Student: The target is an FAD-binding FR-type domain-containing protein from Cytophagales.

Target sequence: MSRFHKLKIKHIARETPDCVRVTLDVPAELRETFRFTQGQYLTFRRQHNGEELRRSYSLCSSPLDGEWQVAIKKVPDGRFSTLAVENLRAGEELEVMPPAGHFHTALPAANAT

Starting nanobody, numbered sequentially: QVKLEESGGGSVQTGGSLRLTCAASGRIVKIIDMGWFRQAPGKEREFVSGIRFADGLTGYADSVKGRFTISRDNAKNTVDLQMNSLKPEDTAIYYCAADIMLEEDGEGYIPDYWGQGTQVTVSS

Computed backbone of the complex, before any changes:
Amino acid sequence: MSRFHKLKIKHIARETPDCVRVTLDVPAELRETFRFTQGQYLTFRRQHNGEELRRSYSLCSSPLDGEWQVAIKKVPDGRFSTLAVENLRAGEELEVMPPAGHFHTALPAANAT
Amino acid sequence: QVKLEESGGGSVQTGGSLRLTCAASGRIVKIIDMGWFRQAPGKEREFVSGIRFADGLTGYADSVKGRFTISRDNAKNTVDLQMNSLKPEDTAIYYCAADIMLEEDGEGYIPDYWGQGTQVTVSS
């Protein structure tokens, strides 16, 4: 069963005032564990006011580029998305589960609808 | 919080048919995709078939095309796999898997969901 790994944020790009694209630094020893195909997603966890939050975001980079990127859009009252858009900075750590998604190869992945 | 439960496995002779069902239960916001993987003794788990709940788009492994048919029931949160013209090579434990979104605060979370597996045995 997959577990959470601490990964540093390599880069954050602000795509819009309410949306960031987060690039994770995946060290060489974890690159096989973090291999992905189009349509998979990452799951993050974080403590917030004594509660553990878990959220999943689609990988938006190509597996061929060797980059692990997710887009996070701030939603009203969204505790994780607000923290991501307003507070996360390059060099900080996130706890990230390896890429998941059972059917992305055989069925075209749909982004969150 | 969400549970996948397979049924319909068993033993059948070559050329026979079986129908597998997987039911998703619990706190379900949105089923994205559901389907089946299988694992034969000494082999890695392999994709068999999947279906997208929103539009019914299906996919099949080449080894089962034309013999297996997947369908879903949006109201019951189930998928069925009709397996016809069964061969000894189809012998395996069949696992249901699903990508099911939970939602909190308008934000999504997709845990890793697998059933416990159901044995299918096809004899000569």

Tutor: All structures and binding outcomes here come from computation rather than measurement.

Student: What happens with Tyr109Glu in the binder's CDR3?

Tutor: It is predicted to be deleterious. The tyrosine packs against target Thr43 and Arg54, while glutamate keeps only Arg54 and forms no salt bridge with it. Binder Ile110 gains a backbone hydrogen bond to target Tyr41, but contacts with target Pro108 disappear, as does the salt bridge from binder Asp105 to target Arg55. A broad ring seems to suit this surface better than a negative charge. The starting design remains the parent.

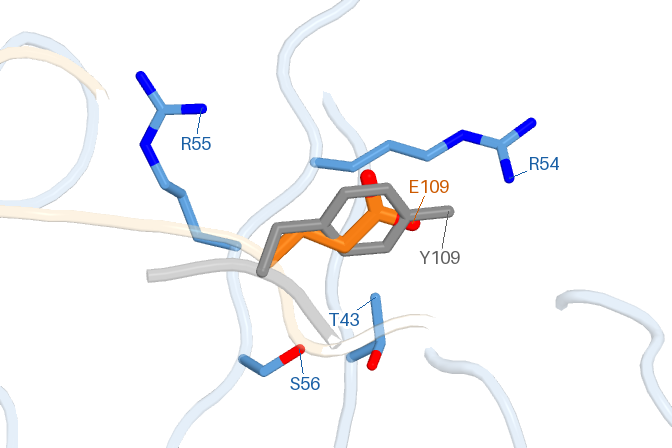
Tyr109Glu beside target Thr43, Arg54, Arg55 and Ser56, with the old side chain gray, the new one orange and target residues blue. Throughout, dashed lines are the polar contacts of just the one model drawn; only those that persist from model to model count as bonds in the text.

Student: And Leu57His, in CDR2?

Tutor: The substitution is predicted to be neutral. Leucine rests against target Pro108, whereas histidine only grazes target Leu107. That hydrophobic contact probably contributes little, and the parent keeps leucine.

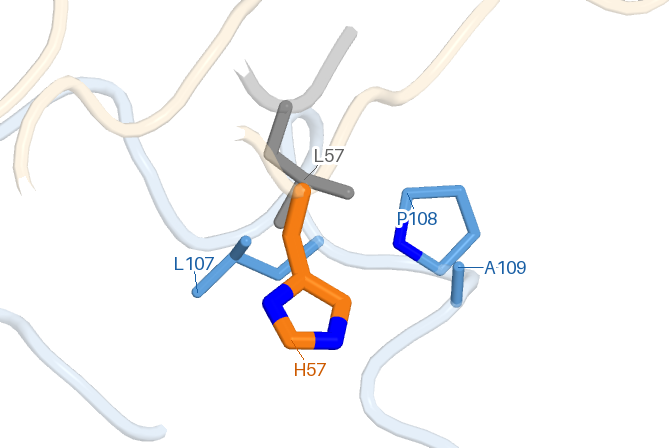
Leu57His with target Leu107, Pro108 and Ala109.

Student: What about lengthening an acidic side chain in CDR3 with Asp112Glu?

Tutor: Predicted affinity is essentially unchanged. Aspartate hydrogen-bonds to target His102, and the longer glutamate packs against it instead. The two interactions appear interchangeable here, so the parent stays as it is.

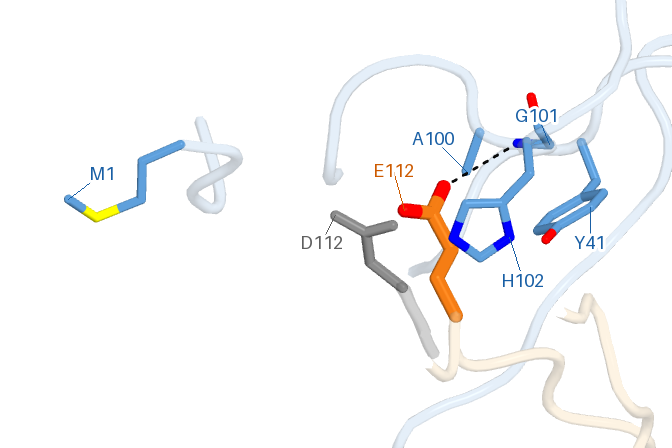
Asp112Glu with target Met1, Tyr41, Ala100, Gly101 and His102.

Student: How does Glu107Trp, also in CDR3, fare?

Tutor: It is predicted to destabilize the complex severely. The glutamate nestles among target Arg55, Val75, Gly78, Phe80 and Ser81. It forms a salt bridge with Arg55 and hydrogen-bonds to the Ser81 side chain and the backbone of Arg79, Phe80 and Ser81. These residues begin a helix, where exposed backbone NH groups welcome a negative charge. Tryptophan is bulky and cannot accept those bonds, which may explain why the mutant has no reliable binding pose. Glutamate stays.

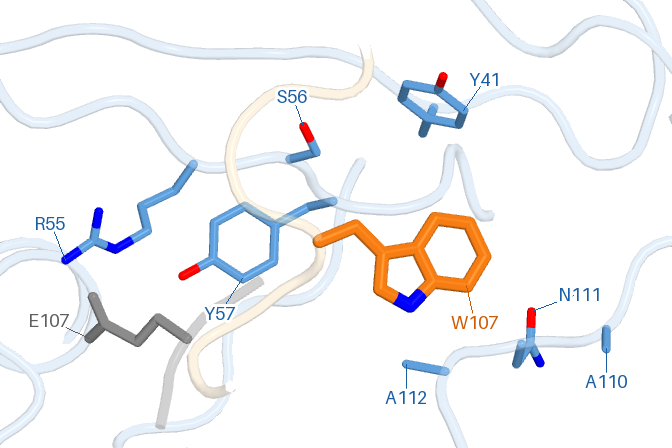
Glu107Trp laid onto the parent's pose, with target Tyr41, Arg55, Ser56, Tyr57, Ala110, Asn111 and Ala112.

Student: Suppose Asp99Tyr and Asp112Glu are made together in CDR3.

Tutor: The pair is computed to be favorable. Asp99 packs against target Gly101 and His102 and hydrogen-bonds to the latter. Tyrosine gives up those bonds but spreads across target Tyr41, Ala100, Gly101 and Phe103. Binder position 112 trades its hydrogen bond to His102 for a light touch on Phe103. Nearby, binder Asp33 shifts from target Leu107 toward His102 and the Phe103 backbone, and binder Arg52 loses its bond to target Pro108.

Since Asp112Glu alone is neutral, aromatic packing by Tyr99 is a plausible explanation, though the two may cooperate. This mutant becomes the parent.

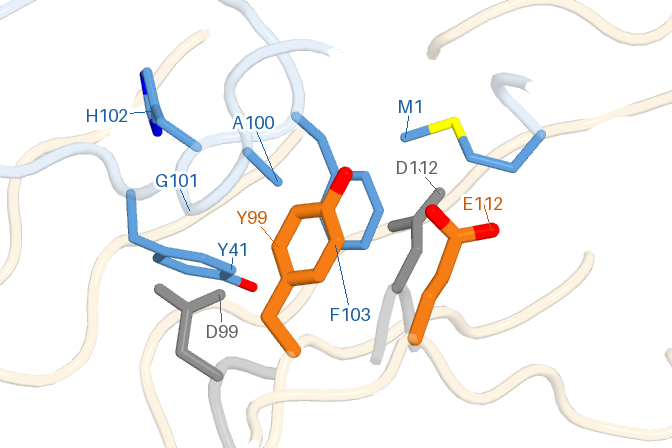
Asp99Tyr and Asp112Glu with target Met1, Tyr41, Ala100, Gly101, His102 and Phe103.

Student: What does Asp55Gly do in CDR2?

Tutor: Predicted affinity increases. Neither residue makes a lasting contact with the target, and although binder Glu104 now packs against target Arg55, the contacts do not really explain the gain. Glycine might let CDR2 turn more easily. It is carried forward.

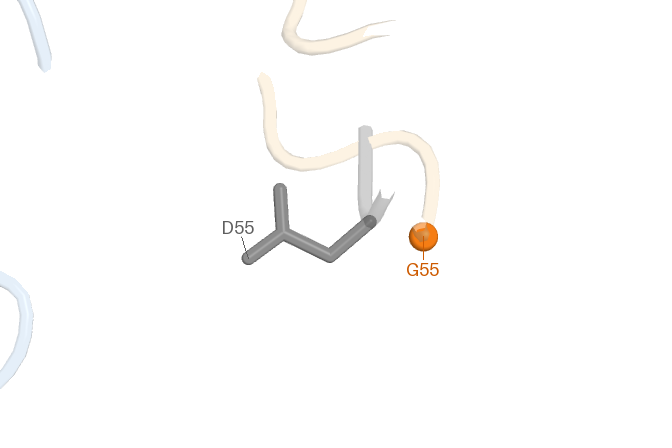
Asp55Gly, with no target residue close enough to be drawn.

Student: And replacing a CDR3 glycine, with Gly108Glu?

Tutor: That is predicted to stabilize the complex. Both residues form the same backbone-to-backbone hydrogen bond with Ser56, on a target strand, and the new side chain finds no partner. Elsewhere, binder Glu112 settles against target Phe103. One possibility is that a residue less flexible than glycine helps hold the loop in its bound shape. Glu108 joins the parent.

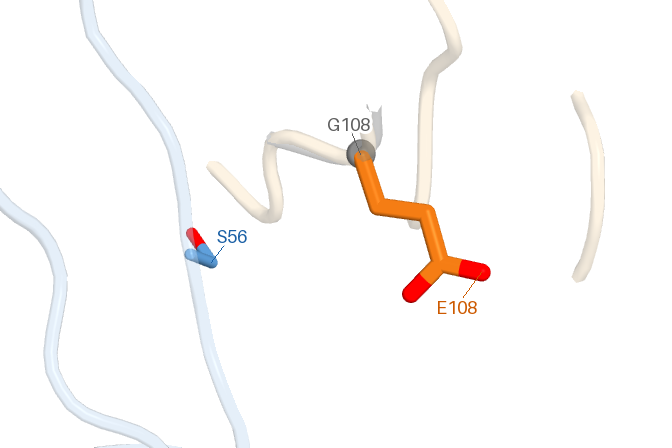
Gly108Glu beside target Ser56.

Student: How about Leu57Gln in CDR2 together with Tyr99Leu in CDR3?

Tutor: This mutant is computed to be unfavorable. In the current parent, Leu57 only brushes target Leu107, Pro108 and Ala112, and glutamine packs on Pro108. Tyr99 now covers target Ala100 through Phe103, while leucine merely skims Phe103 and His104. Binder Arg52 also loses its hold on target His102, as neighboring contacts rearrange. I suspect the missing ring, but this pair alone cannot assign the cause. Neither substitution is kept.

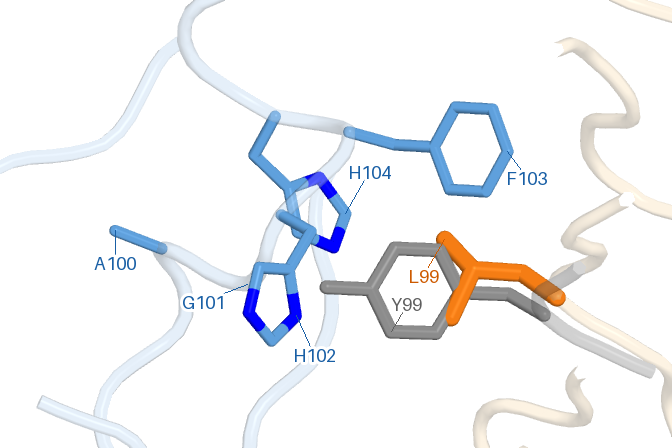
The mutant's Tyr99Leu substitution with target Ala100, Gly101, His102, Phe103 and His104.

Student: What is the effect of Asp33Asn in CDR1?

Tutor: It is predicted to be neutral. Asparagine preserves the packing on target Phe103 and adds a hydrogen bond to the backbone of target Gly101. The negative charge seems dispensable, and the new bond may only repay the cost of shedding water. The parent retains aspartate.

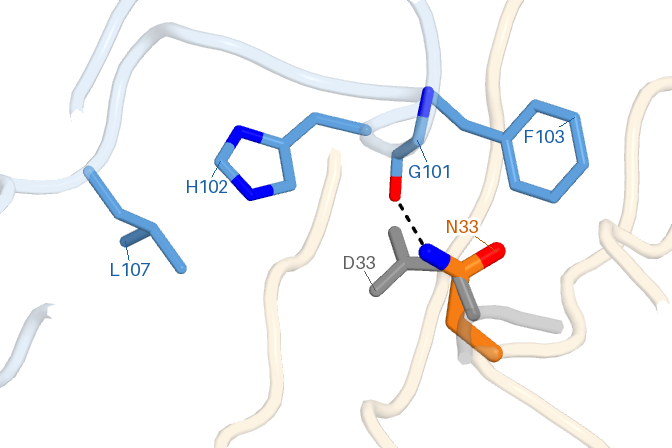
Asp33Asn with target Gly101, His102, Phe103 and Leu107.

Student: And Ala97Ile, at the base of CDR3?

Tutor: Predicted affinity decreases sharply. Both side chains pack on target Phe103, but with isoleucine the binder shifts its pose and its Glu112 loses contact with that ring. There is probably too little room for a larger, branched side chain, even a hydrophobic one. Alanine stays.

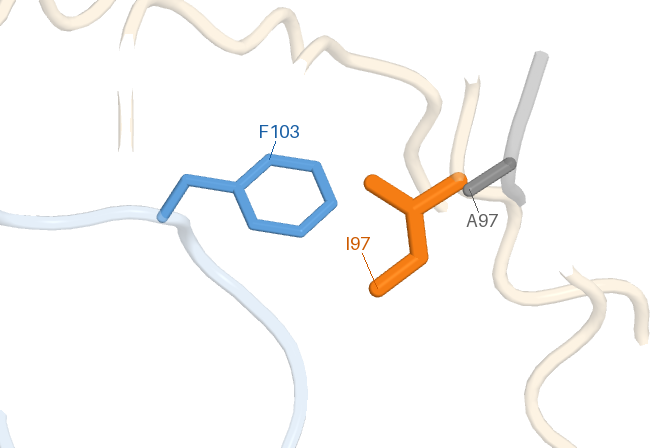
Ala97Ile beside target Phe103.

Student: What about a small polar residue in CDR3, with Glu107Asn?

Tutor: It is predicted to be strongly deleterious, and no dependable pose emerges. Asparagine can form hydrogen bonds, but it is shorter than glutamate and uncharged. It presumably cannot both pair with target Arg55 and reach the backbone of Arg79 through Ser81. Bulk alone therefore cannot account for this position's sensitivity, and the parent is unchanged.

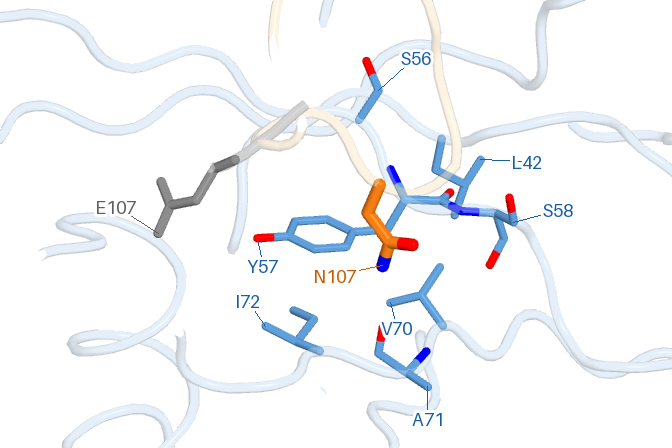
Glu107Asn laid onto the parent's pose, with target Leu42, Ser56, Tyr57, Ser58, Val70, Ala71 and Ile72.

Student: Now take Asp33Leu in CDR1 with Ile51Phe in CDR2.

Tutor: Together they are computed to be highly unfavorable. In the parent, Asp33 packs on target Phe103 and Ile51 lightly touches target Leu107. The mutant cannot be placed with confidence, so its contacts offer no explanation. Leucine might disturb a partly polar site, or phenylalanine might crowd the nanobody's own fold, but their effects cannot be separated. Both are dropped.

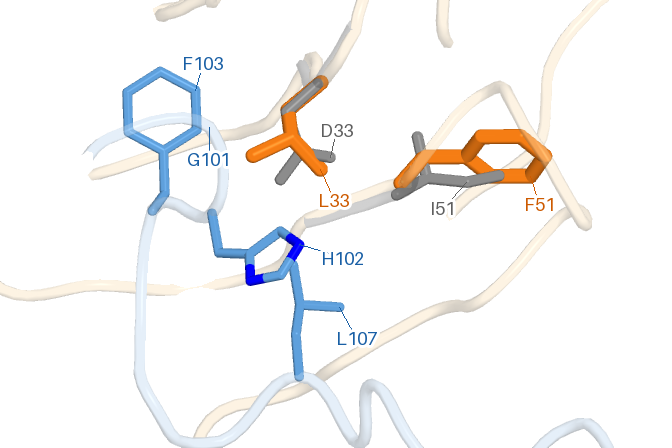
Asp33Leu and Ile51Phe laid onto the parent's pose, with target Gly101, His102, Phe103 and Leu107.

Student: What follows from Asp105Leu plus Glu107Gln in CDR3?

Tutor: Predicted affinity decreases greatly, again without a trustworthy pose. The pair removes the charges behind Asp105's salt bridges to target Arg55 and Arg79 and Glu107's bridge to Arg55. Glutamine has glutamate's reach but should suit the start of the helix less well. That fits the other substitutions at 107, although Leu105 may share responsibility. The parent keeps both acids.

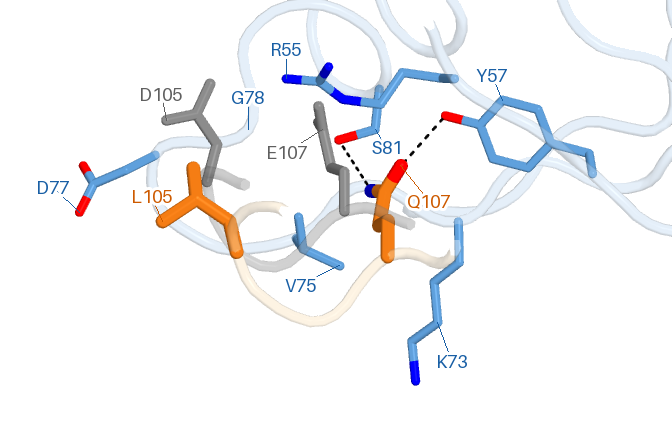
Asp105Leu and Glu107Gln with target Arg55, Tyr57, Lys73, Val75, Asp77, Gly78 and Ser81.

Student: How does the binder's CDR3 respond to Glu108Pro?

Tutor: The substitution is computed to be neutral. Proline maintains the backbone hydrogen bond with target Ser56 and adds packing on target Tyr57. Glutamate's charge thus looks unnecessary, consistent with the idea that either residue restrains the loop more than glycine does. Glu108 remains in the parent.

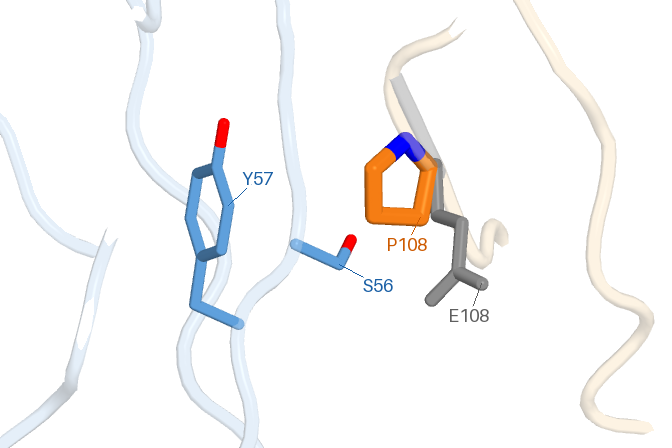
Glu108Pro with target Ser56 and Tyr57.

Student: And Asp105Gly, in the same loop?

Tutor: Predicted affinity stays about level. The salt bridges to target Arg55 and Arg79 vanish, and glycine only brushes target Val75, Pro76 and Gly78. Binder Glu104 and Glu107 also lose a little packing. Those bridges may be worth little because neighboring glutamates already pair with the arginines. This points further toward Gln107 in the earlier double mutant, though glycine is no direct test of leucine. The parent is retained.

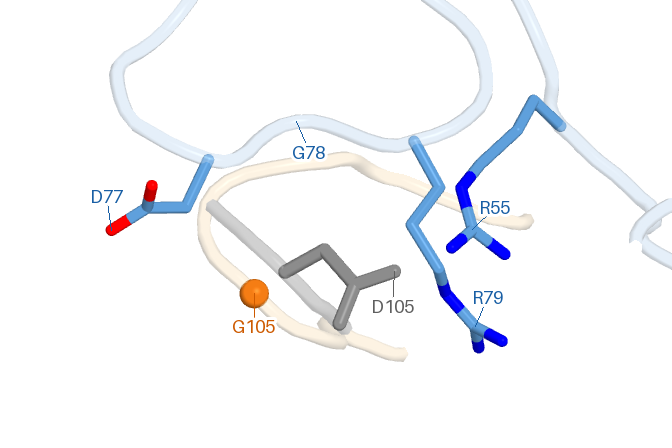
Asp105Gly with target Arg55, Asp77, Gly78 and Arg79.

Student: What does Tyr99Leu do on its own?

Tutor: It is predicted to destabilize the complex. Tyrosine's coverage of target Ala100 through Phe103 gives way to packing on His104 alone. Binder Arg52 stops packing on target His102, and binder Glu112 on Phe103. This substitution is enough to lower predicted affinity without Leu57Gln, suggesting that a flat ring fits here better than a branched aliphatic chain. Tyrosine stays.

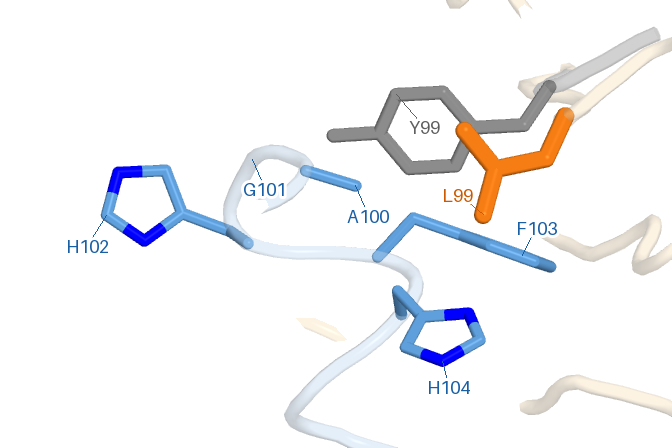
Tyr99Leu with target Ala100, Gly101, His102, Phe103 and His104.

Student: Which design comes out best overall?

Tutor: The one carrying Asp55Gly, Asp99Tyr, Gly108Glu and Asp112Glu. It is predicted to bind far better than the starting nanobody, with a confidently modelled interface.

Final sequence: QVKLEESGGGSVQTGGSLRLTCAASGRIVKIIDMGWFRQAPGKEREFVSGIRFAGGLTGYADSVKGRFTISRDNAKNTVDLQMNSLKPEDTAIYYCAAYIMLEEDGEEYIPEYWGQGTQVTVSS

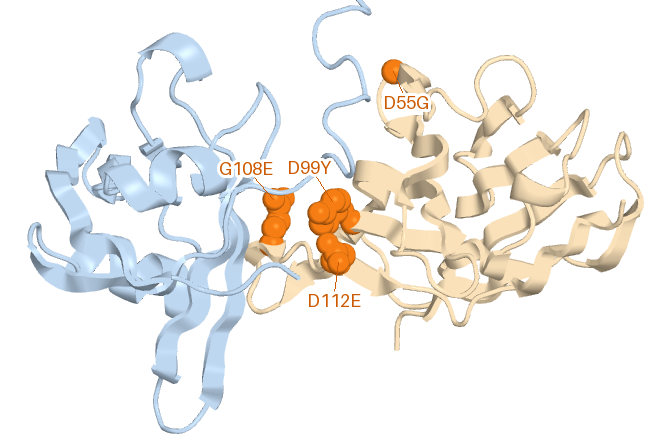
The whole final complex, with the target pale blue, the binder pale orange and side chains that differ from the start as orange spheres.

Student: So what does this target want from a binder?

Tutor: The predictions favor glutamate at binder position 107, pairing with target Arg55 and capping the helix at Arg79 through Ser81. Binder Glu104 and Asp105 add salt bridges, though those of Asp105 appear expendable. Along the target strand, the backbones of binder residues 108 and 110 bond to Ser56, with glutamate or proline preferred over glycine at 108, while binder Tyr109 covers Thr43 and Arg54.

Around target Phe103, the predictions favor tyrosine at binder position 99 and a small residue at 97, with binder Asp33, Phe37 and Glu112 completing the packing. Away from the contacts, glycine is preferred at binder position 55.

They disfavor replacing Glu107, putting a bulky branched residue at 97, exchanging Tyr99 for leucine or Tyr109 for glutamate, and combining Leu33 with Phe51.